Target, the ribonuclease P protein component from the Microgenomates group: MMLRKENRLTKRVDFQKVLKQGKMVQGRLFSLSFLKSPEDFQPKFGIIVSNKISKRAVARNRIRRLLREAIRKSLVRAPRGSIFVLLTKKSALEAKSNQVEDDLKYMFSKCGI

Starting antibody Fv, with its heavy (HC) and light (LC) chains each numbered sequentially: VH: QVQLQQSGTELMRPGASVKISCKAFGYTFDTDLMNWMKQRPGQGLDWIGYIFAAVGLTTNNRKFKGKATLTVDRSSSTAYMELSSLTSEDSAVYYCARSDFDTYAFEYWGQGTLVTVSA VL: DIVLTQSPTYLAVSLGQRATISCRASESDDEFFPGFVHWYQQKPGQPPKLLIYRGSTLESGIPARFSGSGSRTDFTLTINPVETDDVATYYCQQAQIHGQTFGSGTKLEIK

Backbone model:
């Protein structure tokens, strides 16, 4: 299930901005880059899943689904005007939903959220 | 298995520009970083920068700003570095190498491209 | 920028003995980046080869006689026992998202 439109980061230039200027933190399953904008908008998330993690589309889509669900559960914590880019690691291949949730919570805490 | 193959030796004159290629085999560009390093004869390694092809992000060492331009052609899985306004200080072996946002370690390296700039 | 100082510049060790190579960073980056020091081996005419990443993790295919340790600003590569195949130059690397720095190198020779 896709995130709501207002919570999706879609523009290539916005990905570039967050990755270049944002604070990068490392989780066990993901890397997270975080940038706070002074503008007022719903928190936005971009997700990058590498074919390197698995050549099987089913496996990659499972990771996207688990991460989107974890994002939805943590959305109330995310400040308005925040922009996040999540990059998957190989360790995410066999992750369970609670591990994905815990890793996101950990990375939010490292960002001061 | 990832394999990186670089273009061959370049013999150049001062003031010219040169474009070096690094072709990836057995893999297409993805969430990996393609890095470039300079190594002058008998000396250590200088990191030039990387390109993240998935979103077109480049990050350059300030030392090489204006000297090196990094690009990719995703359809051919080839990364490029262009060196401009060549001087003798640009004579070196140049390496491409893959890393990622997890460790930034250079796991895979190209074989190197020798550039010689002489008057 | 972080400066990496390696010592010694040249190291001569007898076969079967221990080689110890030091890498010192000019400042500590211990926020979310502990162990972002990596070690490489380079032989003449070849590209560098990754030996150890994140300070102490051995890269796949690298012999167990290579090990890495250290923390904060002081890192060590140990080769024990030294073999003839280990004659090479060794580099440490500091890695951050916005900057990569290599040490000056240590050339290992057999006595």
């Amino acid at each position: 299930m896709m995130l709501r439109k207002e919570n999706r980061l879609t523009k290539r230039v916005d990905f570039q901005k967050v990755l270049k200027q944002g604070k990068m933190v490392q989780g066990r399953l993901f890397s997270l880059s975080f940038l706070k904008s002074p503008e007022d908008f719903q928190p936005k998330f971009g997700i990058i899943v590498s074919n390197k993690i698995s050549k099987r589309a089913v496996a990659r889509n499972r990771i996207r689904r688990l991460l989107r669900e974890a994002i939805r559960k943590s959305l109330v914590r995310a400040p308005r005007g925040s922009i996040f880019v999540l990059l998957t690691k190989k360790s995410a291949l066999e992750a369970k939903s609670n591990q994905v949730e815990d890793d996101l919570k950990y990375m939010f805490s490292k960002c001061g959220i | 298995q990832v394999q990186l193959q670089q273009s061959g030796t370049e013999l150049m004159r001062p003031g010219a520009s040169v474009k070096i290629s690094c072709k990836a085999f057995g893999y297409t560009f993805d969430t990996d970083l393609m890095n470039w390093m300079k190594q002058r004869p008998g000396q250590g390694l200088d990191w030039i920068g990387y390109i993240f092809a998935a979103v077109g992000l480049t990050t350059n060492n300030r030392k090489f700003k204006g000297k090196a331009t990094l690009t990719v052609d995703r359809s051919s899985s080839t990364a490029y570095m262009e060196l401009s306004s060549l001087t003798s200080e640009d004579s070196a072996v140049y390496y491409c190498a893959r890393s990622d946002f997890d460790t930034y370690a250079f796991e895979y390296w190209g074989q190197g491209t020798l550039v010689t700039v002489s008057a | 920028d972080i400066v990496l100082t390696q010592s010694p510049t040249y190291l001569a060790v007898s076969l079967g003995q221990r080689a110890t190579i030091s890498c010192r960073a000019s400042e500590s980056d211990d926020e979310f980046f502990p162990g972002f020091v990596h070690w490489y081996q380079q032989k003449p005419g070849q590209p560098p080869k990754l030996l150890i990443y994140r300070g102490s993790t051995l890269e796949s295919g690298i012999p167990a006689r290579f090990s890495g340790s250290g923390s904060r600003t002081d890192f060590t590569l140990t080769i024990n026992p030294v073999e003839t195949d280990d004659v090479a130059t060794y580099y440490c690397q500091q890695a951050q998202i916005h900057g990569q720095t290599f040490g000056s190198g240590t050339k290992l020779e057999i006595k």

All structures and changes in binding described here came from computation, not from experiment.

## Candidate 1

The edits were HC L57→F and LC H98→Y. In the starting design, L57 in CDR-H2 lay against target Q16, L19 and K20 along a helix, and H98 in CDR-L3 also touched K20.

The pair was predicted to weaken binding greatly, and the starting design remained the current lead. No reliable bound structure emerged. Two larger rings may have crowded the same stretch of helix, though either could have been responsible alone.

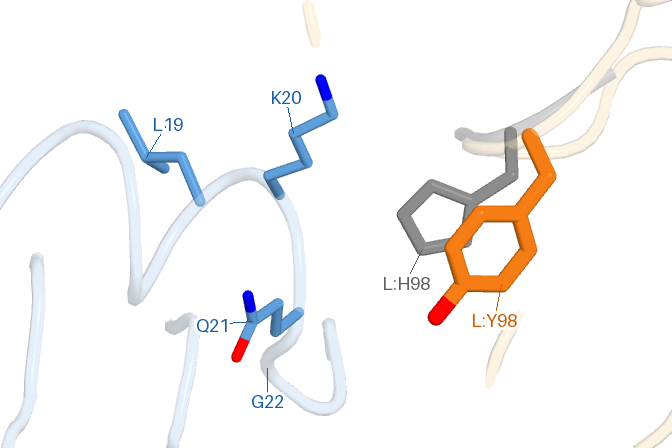
LC H98→Y overlaid on the earlier pose near target L19, K20, Q21 and G22, with the old side chain gray, the new one orange and target residues blue. These views use one predicted model apiece and draw its polar contacts as dashes; the discussion ignores those that don't recur across predictions.

## Candidate 2

HC Y104→F, in CDR-H3, came with LC I97→D, in CDR-L3. I97 rested on M24 in a target strand, which Y104 only grazed.

The calculation strongly disfavored this candidate and could not place it with confidence. Putting a charged carboxylate against a greasy methionine seems the likelier cause, but the loss of the tyrosine hydroxyl was not tested separately.

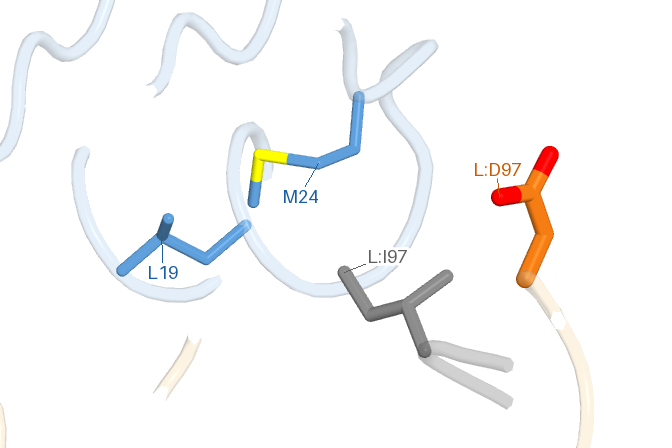
LC I97→D overlaid on the earlier pose beside target L19 and M24.

## Candidate 3

This candidate combined HC F101→Y with LC F33→L. F101 in CDR-H3 packed against target M24 and L87, and its backbone hydrogen-bonded to Q26. F33 in CDR-L1 just brushed M24.

It was expected to be a stronger binder and became the current lead. The pose shifted, and Y101 now packed against target I48, S50, L87 and T88, with hydrogen bonds to the backbone of S50 and T88. L33 made no consistent contact. HC D30 exchanged its contacts with target S50 and the N51 backbone for a new hydrogen bond to N51, and the HC A53 backbone reached target R12.

Tyrosine plausibly suited this site because its ring can cover nonpolar side chains while its hydroxyl bonds to exposed backbone. The LC edit may also have helped the shift.

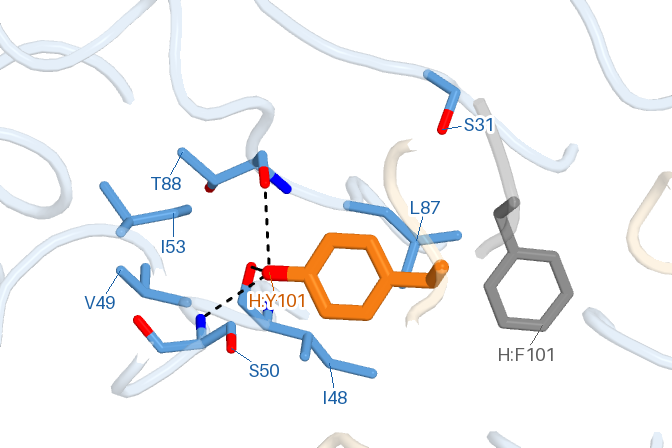
HC F101→Y among target I48, V49, S50, L87 and T88.

## Candidate 4

Next came HC Y101→D and LC I97→V. Y101 occupied the target patch formed by I48, S50, L87 and T88, while I97 still touched M24.

The result was far inferior by the score, with no dependable pose. Aspartate probably could neither fill the ring's space nor tolerate its nonpolar neighbors, and the shorter valine may have added to the loss.

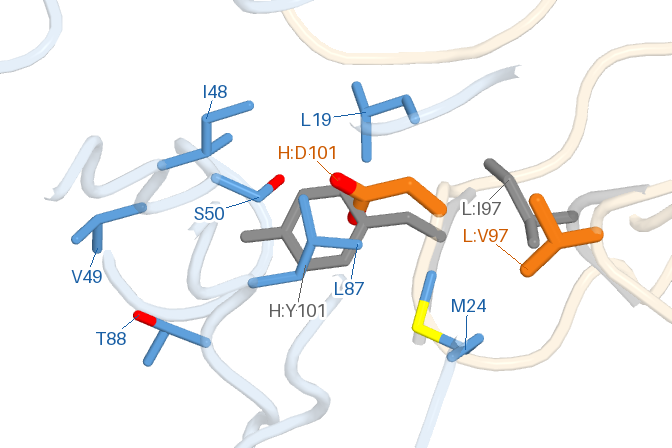
HC Y101→D and LC I97→V overlaid on the earlier pose, with target M24, I48, S50, L87 and T88.

## Candidate 5

The single edit HC T31→R replaced a CDR-H1 residue that both touched and hydrogen-bonded to target S50.

Binding was predicted to weaken sharply, and the modelled complex was uncertain. Threonine offers a hydroxyl at close range. Arginine was likely too long for that role, and it brought positive charge toward an already basic target.

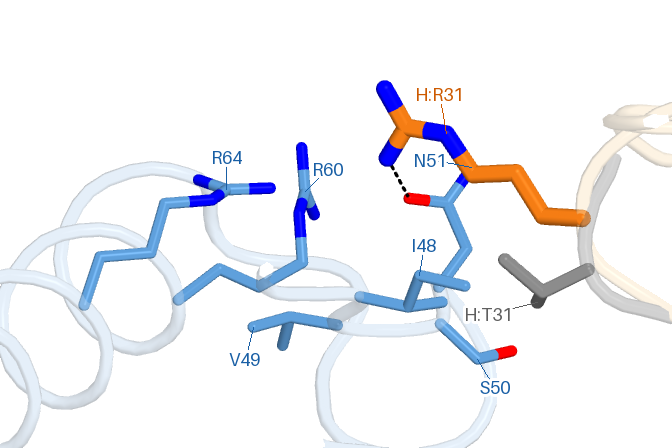
HC T31→R near target S50, N51, R60 and R64.

## Candidate 6

HC Y101→E was made alone, at the residue that covered target I48 and L87 and bonded to the backbone of S50 and T88.

This was expected to be a much weaker binder, and it had no trustworthy pose. With no second edit, the loss belonged to this position. An acid might seem a natural match for a basic protein, but this particular patch apparently preferred an uncharged ring.

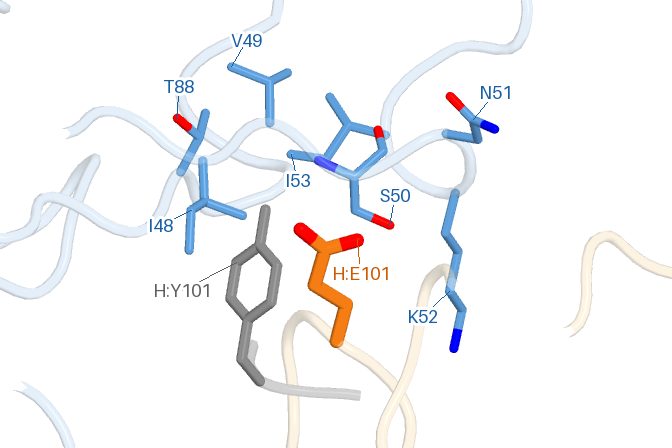
HC Y101→E overlaid on the earlier pose near target I48, S50, K52 and T88.

## Candidate 7

HC D100→E lengthened a CDR-H3 side chain that lay against target K52 and formed a salt bridge with it.

The edit was heavily disfavored by the calculation. E100 kept the salt bridge but lost the packing. The HC also lost the bonds from D30 to target N51 and from A53 to target R12, as well as the contact of Y101 with target I48, although its V55 backbone gained a bond to R12. Accommodating the extra methylene may have nudged the binder out of position, a cost that the salt bridge could not offset.

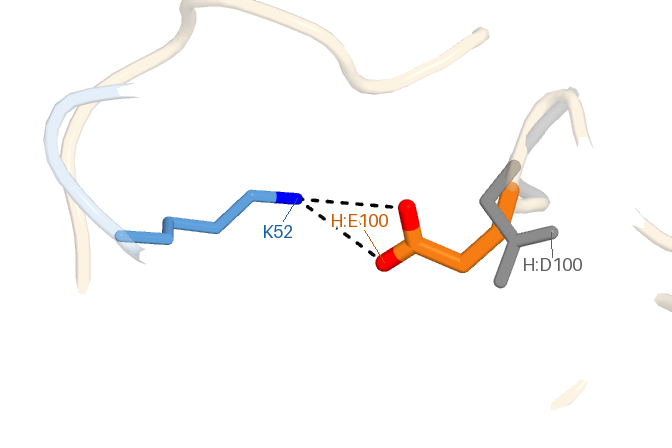
HC D100→E beside target K52, with the old binder overlaid on the new pose.

## Candidate 8

LC F32→Y added a hydroxyl to a CDR-L1 ring that sat against target Q26 and G27.

The candidate was predicted to bind far more weakly, and no convincing pose was found. The known contacts do not explain so large an effect, though the hydroxyl may have lacked room or a partner.

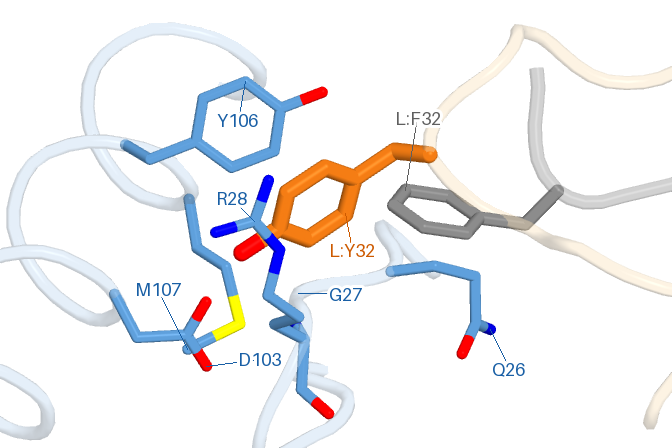
LC F32→Y overlaid on the earlier pose near target Q26, G27, D103 and Y106.

## Candidate 9

HC V55→F was paired with HC Y101→R. V55 in CDR-H2 touched target F15 and bonded through its backbone to Q16. Y101 held its place against target I48, S50, L87 and T88.

By the score this pair was greatly inferior, and its placement was unresolved. Arginine may have suited the Y101 site no better than the acids had, while phenylalanine could have been too bulky beside the target helix.

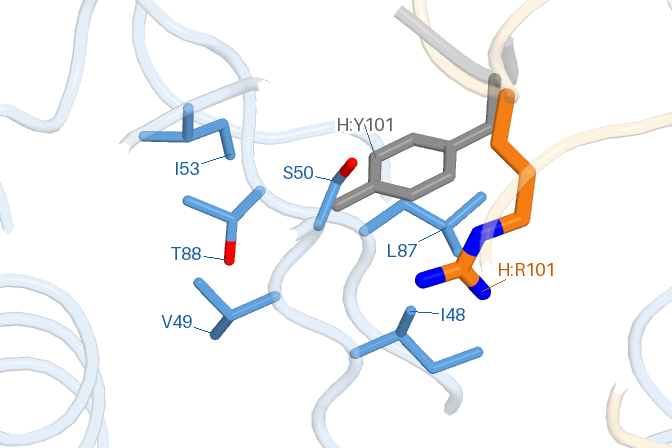
HC Y101→R overlaid on the earlier pose among target I48, S50, L87 and T88.

## Candidate 10

The edits were HC A54→I and HC D100→W. A54 in CDR-H2 made only glancing contact with target R12, and D100 leaned on target K52 and paired with its charge.

The calculation favored this candidate, making it the current lead. W100 gave up the salt bridge and spread over target S50, K52 and I53, while I54 still only skimmed R12. The HC V55 backbone gained a bond to R12. HC D102 lost its contacts with target K89 and K90, and LC F32 left target G27.

The broad indole, lying against isoleucine and the hydrocarbon stem of lysine, probably more than repaid the lost charge pair. That reading follows the contacts, since neither edit was made alone.

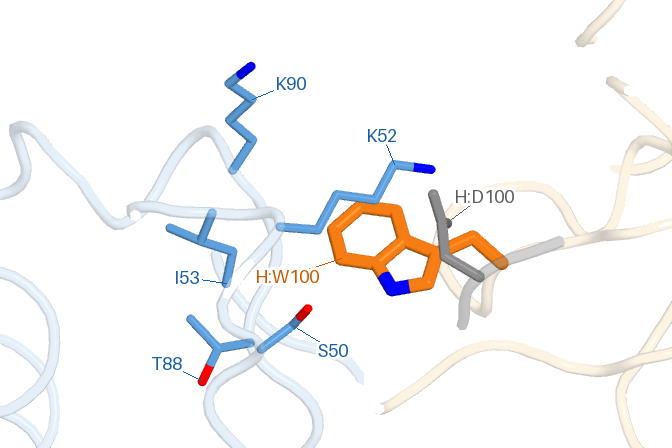
HC D100→W with target S50, K52, I53, T88 and K90.

## Candidate 11

HC D102→E changed a CDR-H3 residue that no longer had any regular contact with the target.

It was predicted to strengthen binding and was carried forward into the current lead. E102 packed against target K89 and hydrogen-bonded to the K90 backbone, restoring the contacts that aspartate had lost. The extra methylene likely supplied the missing reach. The same substitution had fared badly at HC position 100, where aspartate already reached its partner.

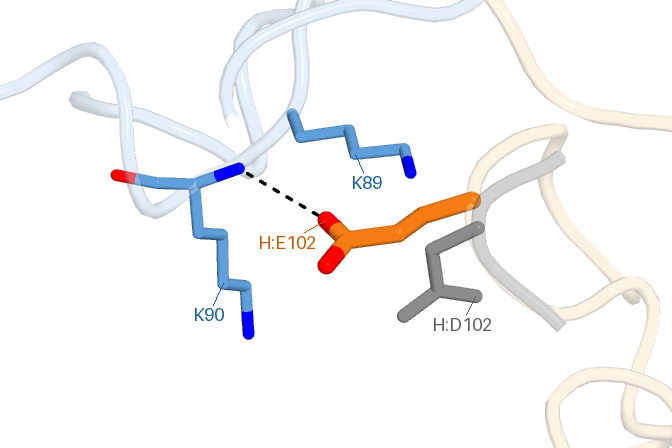
HC D102→E beside target K89 and K90.

## Candidate 12

This candidate carried HC V55→E and HC Y101→V. V55 touched target F15, with backbone bonds to R12 and Q16, and Y101 kept its packing and hydrogen bonds around target S50 and T88.

A far weaker binder was expected, and no pose could be assigned with confidence. Valine is nonpolar but lacks tyrosine's reach and hydroxyl, and glutamate put a charge beside the target's F15 ring. Either change could account for the outcome.

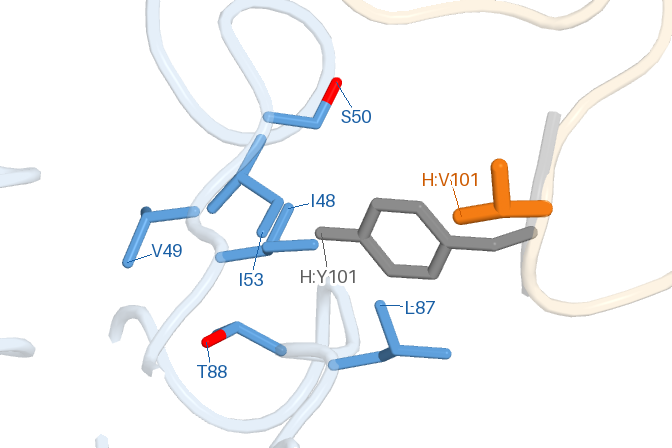
HC Y101→V overlaid on the earlier pose near target I48, S50, L87 and T88.

## Candidate 13

HC G56→S accompanied LC F36→Q. The G56 backbone in CDR-H2 hydrogen-bonded to target Q16, and F36 in CDR-L1 rested against target Q26.

The candidate was inferior by the score, though not drastically. S56 preserved the backbone bond, but LC Q36 made no lasting contact. HC F52 gained target L87, while the bonds from HC V55 to target R12 and from LC H98 to the target K20 backbone disappeared. Losing the flat ring against target Q26 is the more evident explanation, although serine may have contributed.

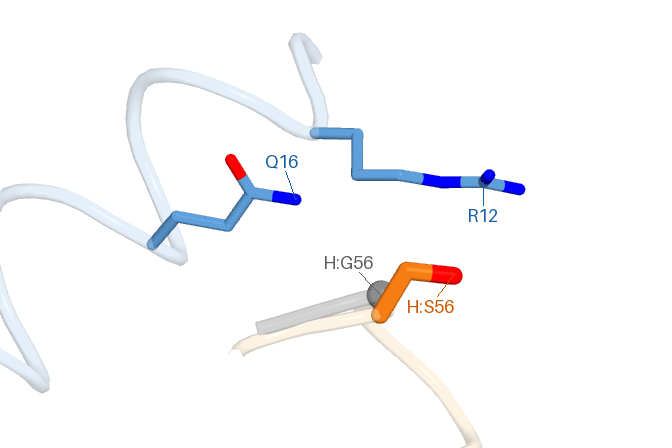
HC G56→S near target R12 and Q16.

## Candidate 14

HC W100→E was combined with LC I97→V. By now W100 touched target S50, K52, I53 and K90, and I97 touched target L19 and M24.

The calculation strongly disfavored the pair and gave no well-defined complex. Even with two target lysines nearby, glutamate probably could not replace the indole's surface. Trimming I97 may also have loosened its nonpolar contacts.

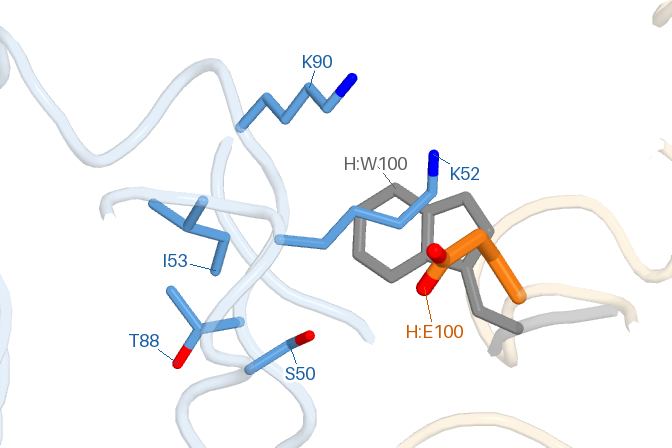
HC W100→E overlaid on the earlier pose near target S50, K52, I53 and K90.

## Candidate 15

Both edits fell in CDR-H3: HC W100→L and HC E102→D. W100 spanned target S50, K52, I53 and K90, while E102 met target K89 and the K90 backbone.

Together they were predicted to weaken binding severely, leaving the pose in doubt. Returning to aspartate undid the edit favored in candidate 11. The size of the drop suggested that leucine also fell short, perhaps because it lacks tryptophan's wide, flat face.

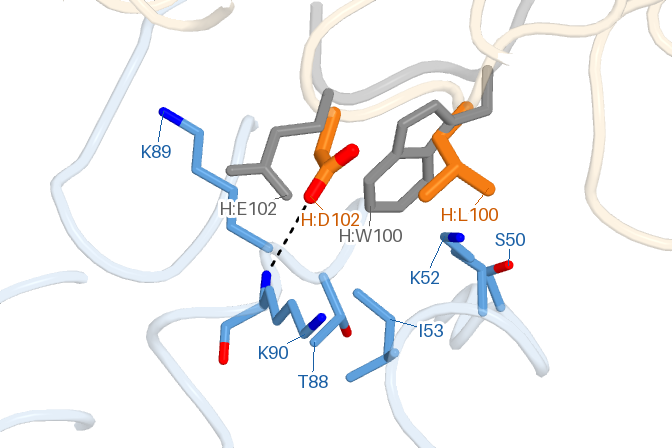
HC W100→L and HC E102→D with target S50, K52, I53, K89 and K90.

## Candidate 16

HC Y104→K came with LC I97→T. Y104 lightly touched target M24 and L87, and I97 sat against target L19 and M24.

This candidate was expected to be a much weaker binder. Neither new residue held a steady contact. HC F52 gained packing against target I48 and L87, but hydrogen bonds were lost from HC D30 to target N51, from HC V55 to target R12, and from LC H98 to the target L19 backbone. A charged residue and a small polar one likely left the nonpolar surface around M24 poorly covered.

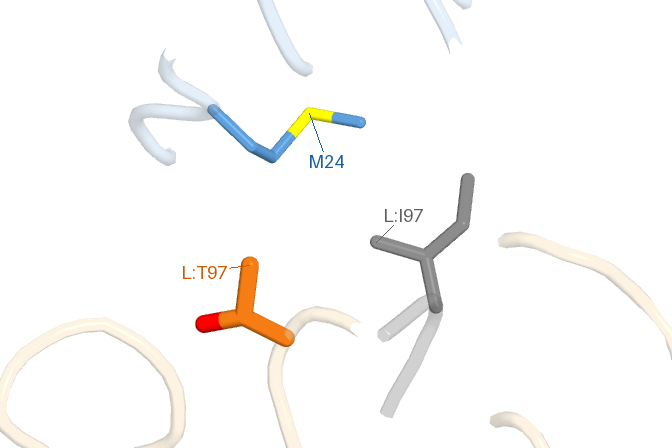
LC I97→T beside target M24, with the old binder overlaid on the new pose.

## Candidate 17

HC G56→Y and HC T58→V both lay in CDR-H2. Each old residue hydrogen-bonded through its backbone, G56 to target Q16 and T58 to target K20.

The pair was superior by the score and became the current lead. Both backbone bonds survived, and Y56 added packing against target R12. HC I54 now reached target I48, and LC F32 touched target M24. HC V55 lost its bond to R12, and LC I97 and H98 lost their contacts with target L19.

An aromatic ring can lie favorably along arginine, which may explain the gain, but the two edits were not separated. Position 56 evidently had room for a side chain.

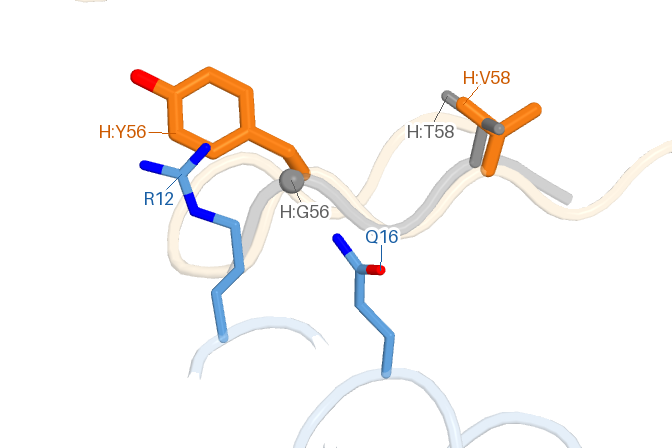
HC G56→Y and HC T58→V, with target R12 and Q16.

## The final design

Candidate 17 was the best overall, with a confidently modelled interface and much stronger predicted binding than the starting design. It carried HC A54→I, G56→Y, T58→V, D100→W, F101→Y and D102→E, together with LC F33→L.

Final sequence: VH: QVQLQQSGTELMRPGASVKISCKAFGYTFDTDLMNWMKQRPGQGLDWIGYIFAIVYLVTNNRKFKGKATLTVDRSSSTAYMELSSLTSEDSAVYYCARSWYETYAFEYWGQGTLVTVSA VL: DIVLTQSPTYLAVSLGQRATISCRASESDDEFLPGFVHWYQQKPGQPPKLLIYRGSTLESGIPARFSGSGSRTDFTLTINPVETDDVATYYCQQAQIHGQTFGSGTKLEIK

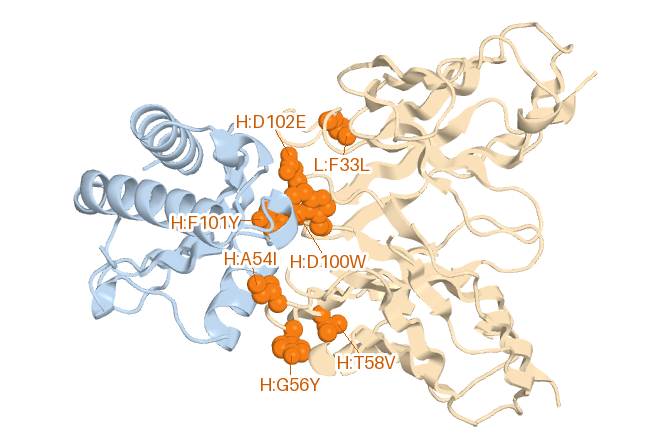
The whole final complex, with the target pale blue, the binder pale orange and side chains that differ from the start shown as orange spheres.

## What this target wants

The predictions favored two aromatic residues and a long acid in CDR-H3: HC W100 across target S50, K52, I53 and K90, HC Y101 against target L87 and bonded to the S50 and T88 backbone, and HC E102 reaching target K89 and K90. Every candidate that replaced W100 or Y101 was strongly disfavored, though most carried a second edit.

Beside these, the favored design kept small HC T31 on target S50, with HC D30 and D32 pairing with target K52. Along the target helix from R12 to K20, it used backbone hydrogen bonds, aliphatic HC V55 and L57, and the ring of HC Y56. Around target M24 and Q26 it retained nonpolar LC I97, F32 and F36, although only F32 was edited alone.

The calculations argued against charge at HC 101, glutamate at HC 100, arginine at HC 31, tyrosine at LC 32 and, less certainly, smaller or polar residues at LC 97. Although this target is rich in lysine and arginine, the predictions favored acids only where their length fitted, and broad rings where there was surface to cover.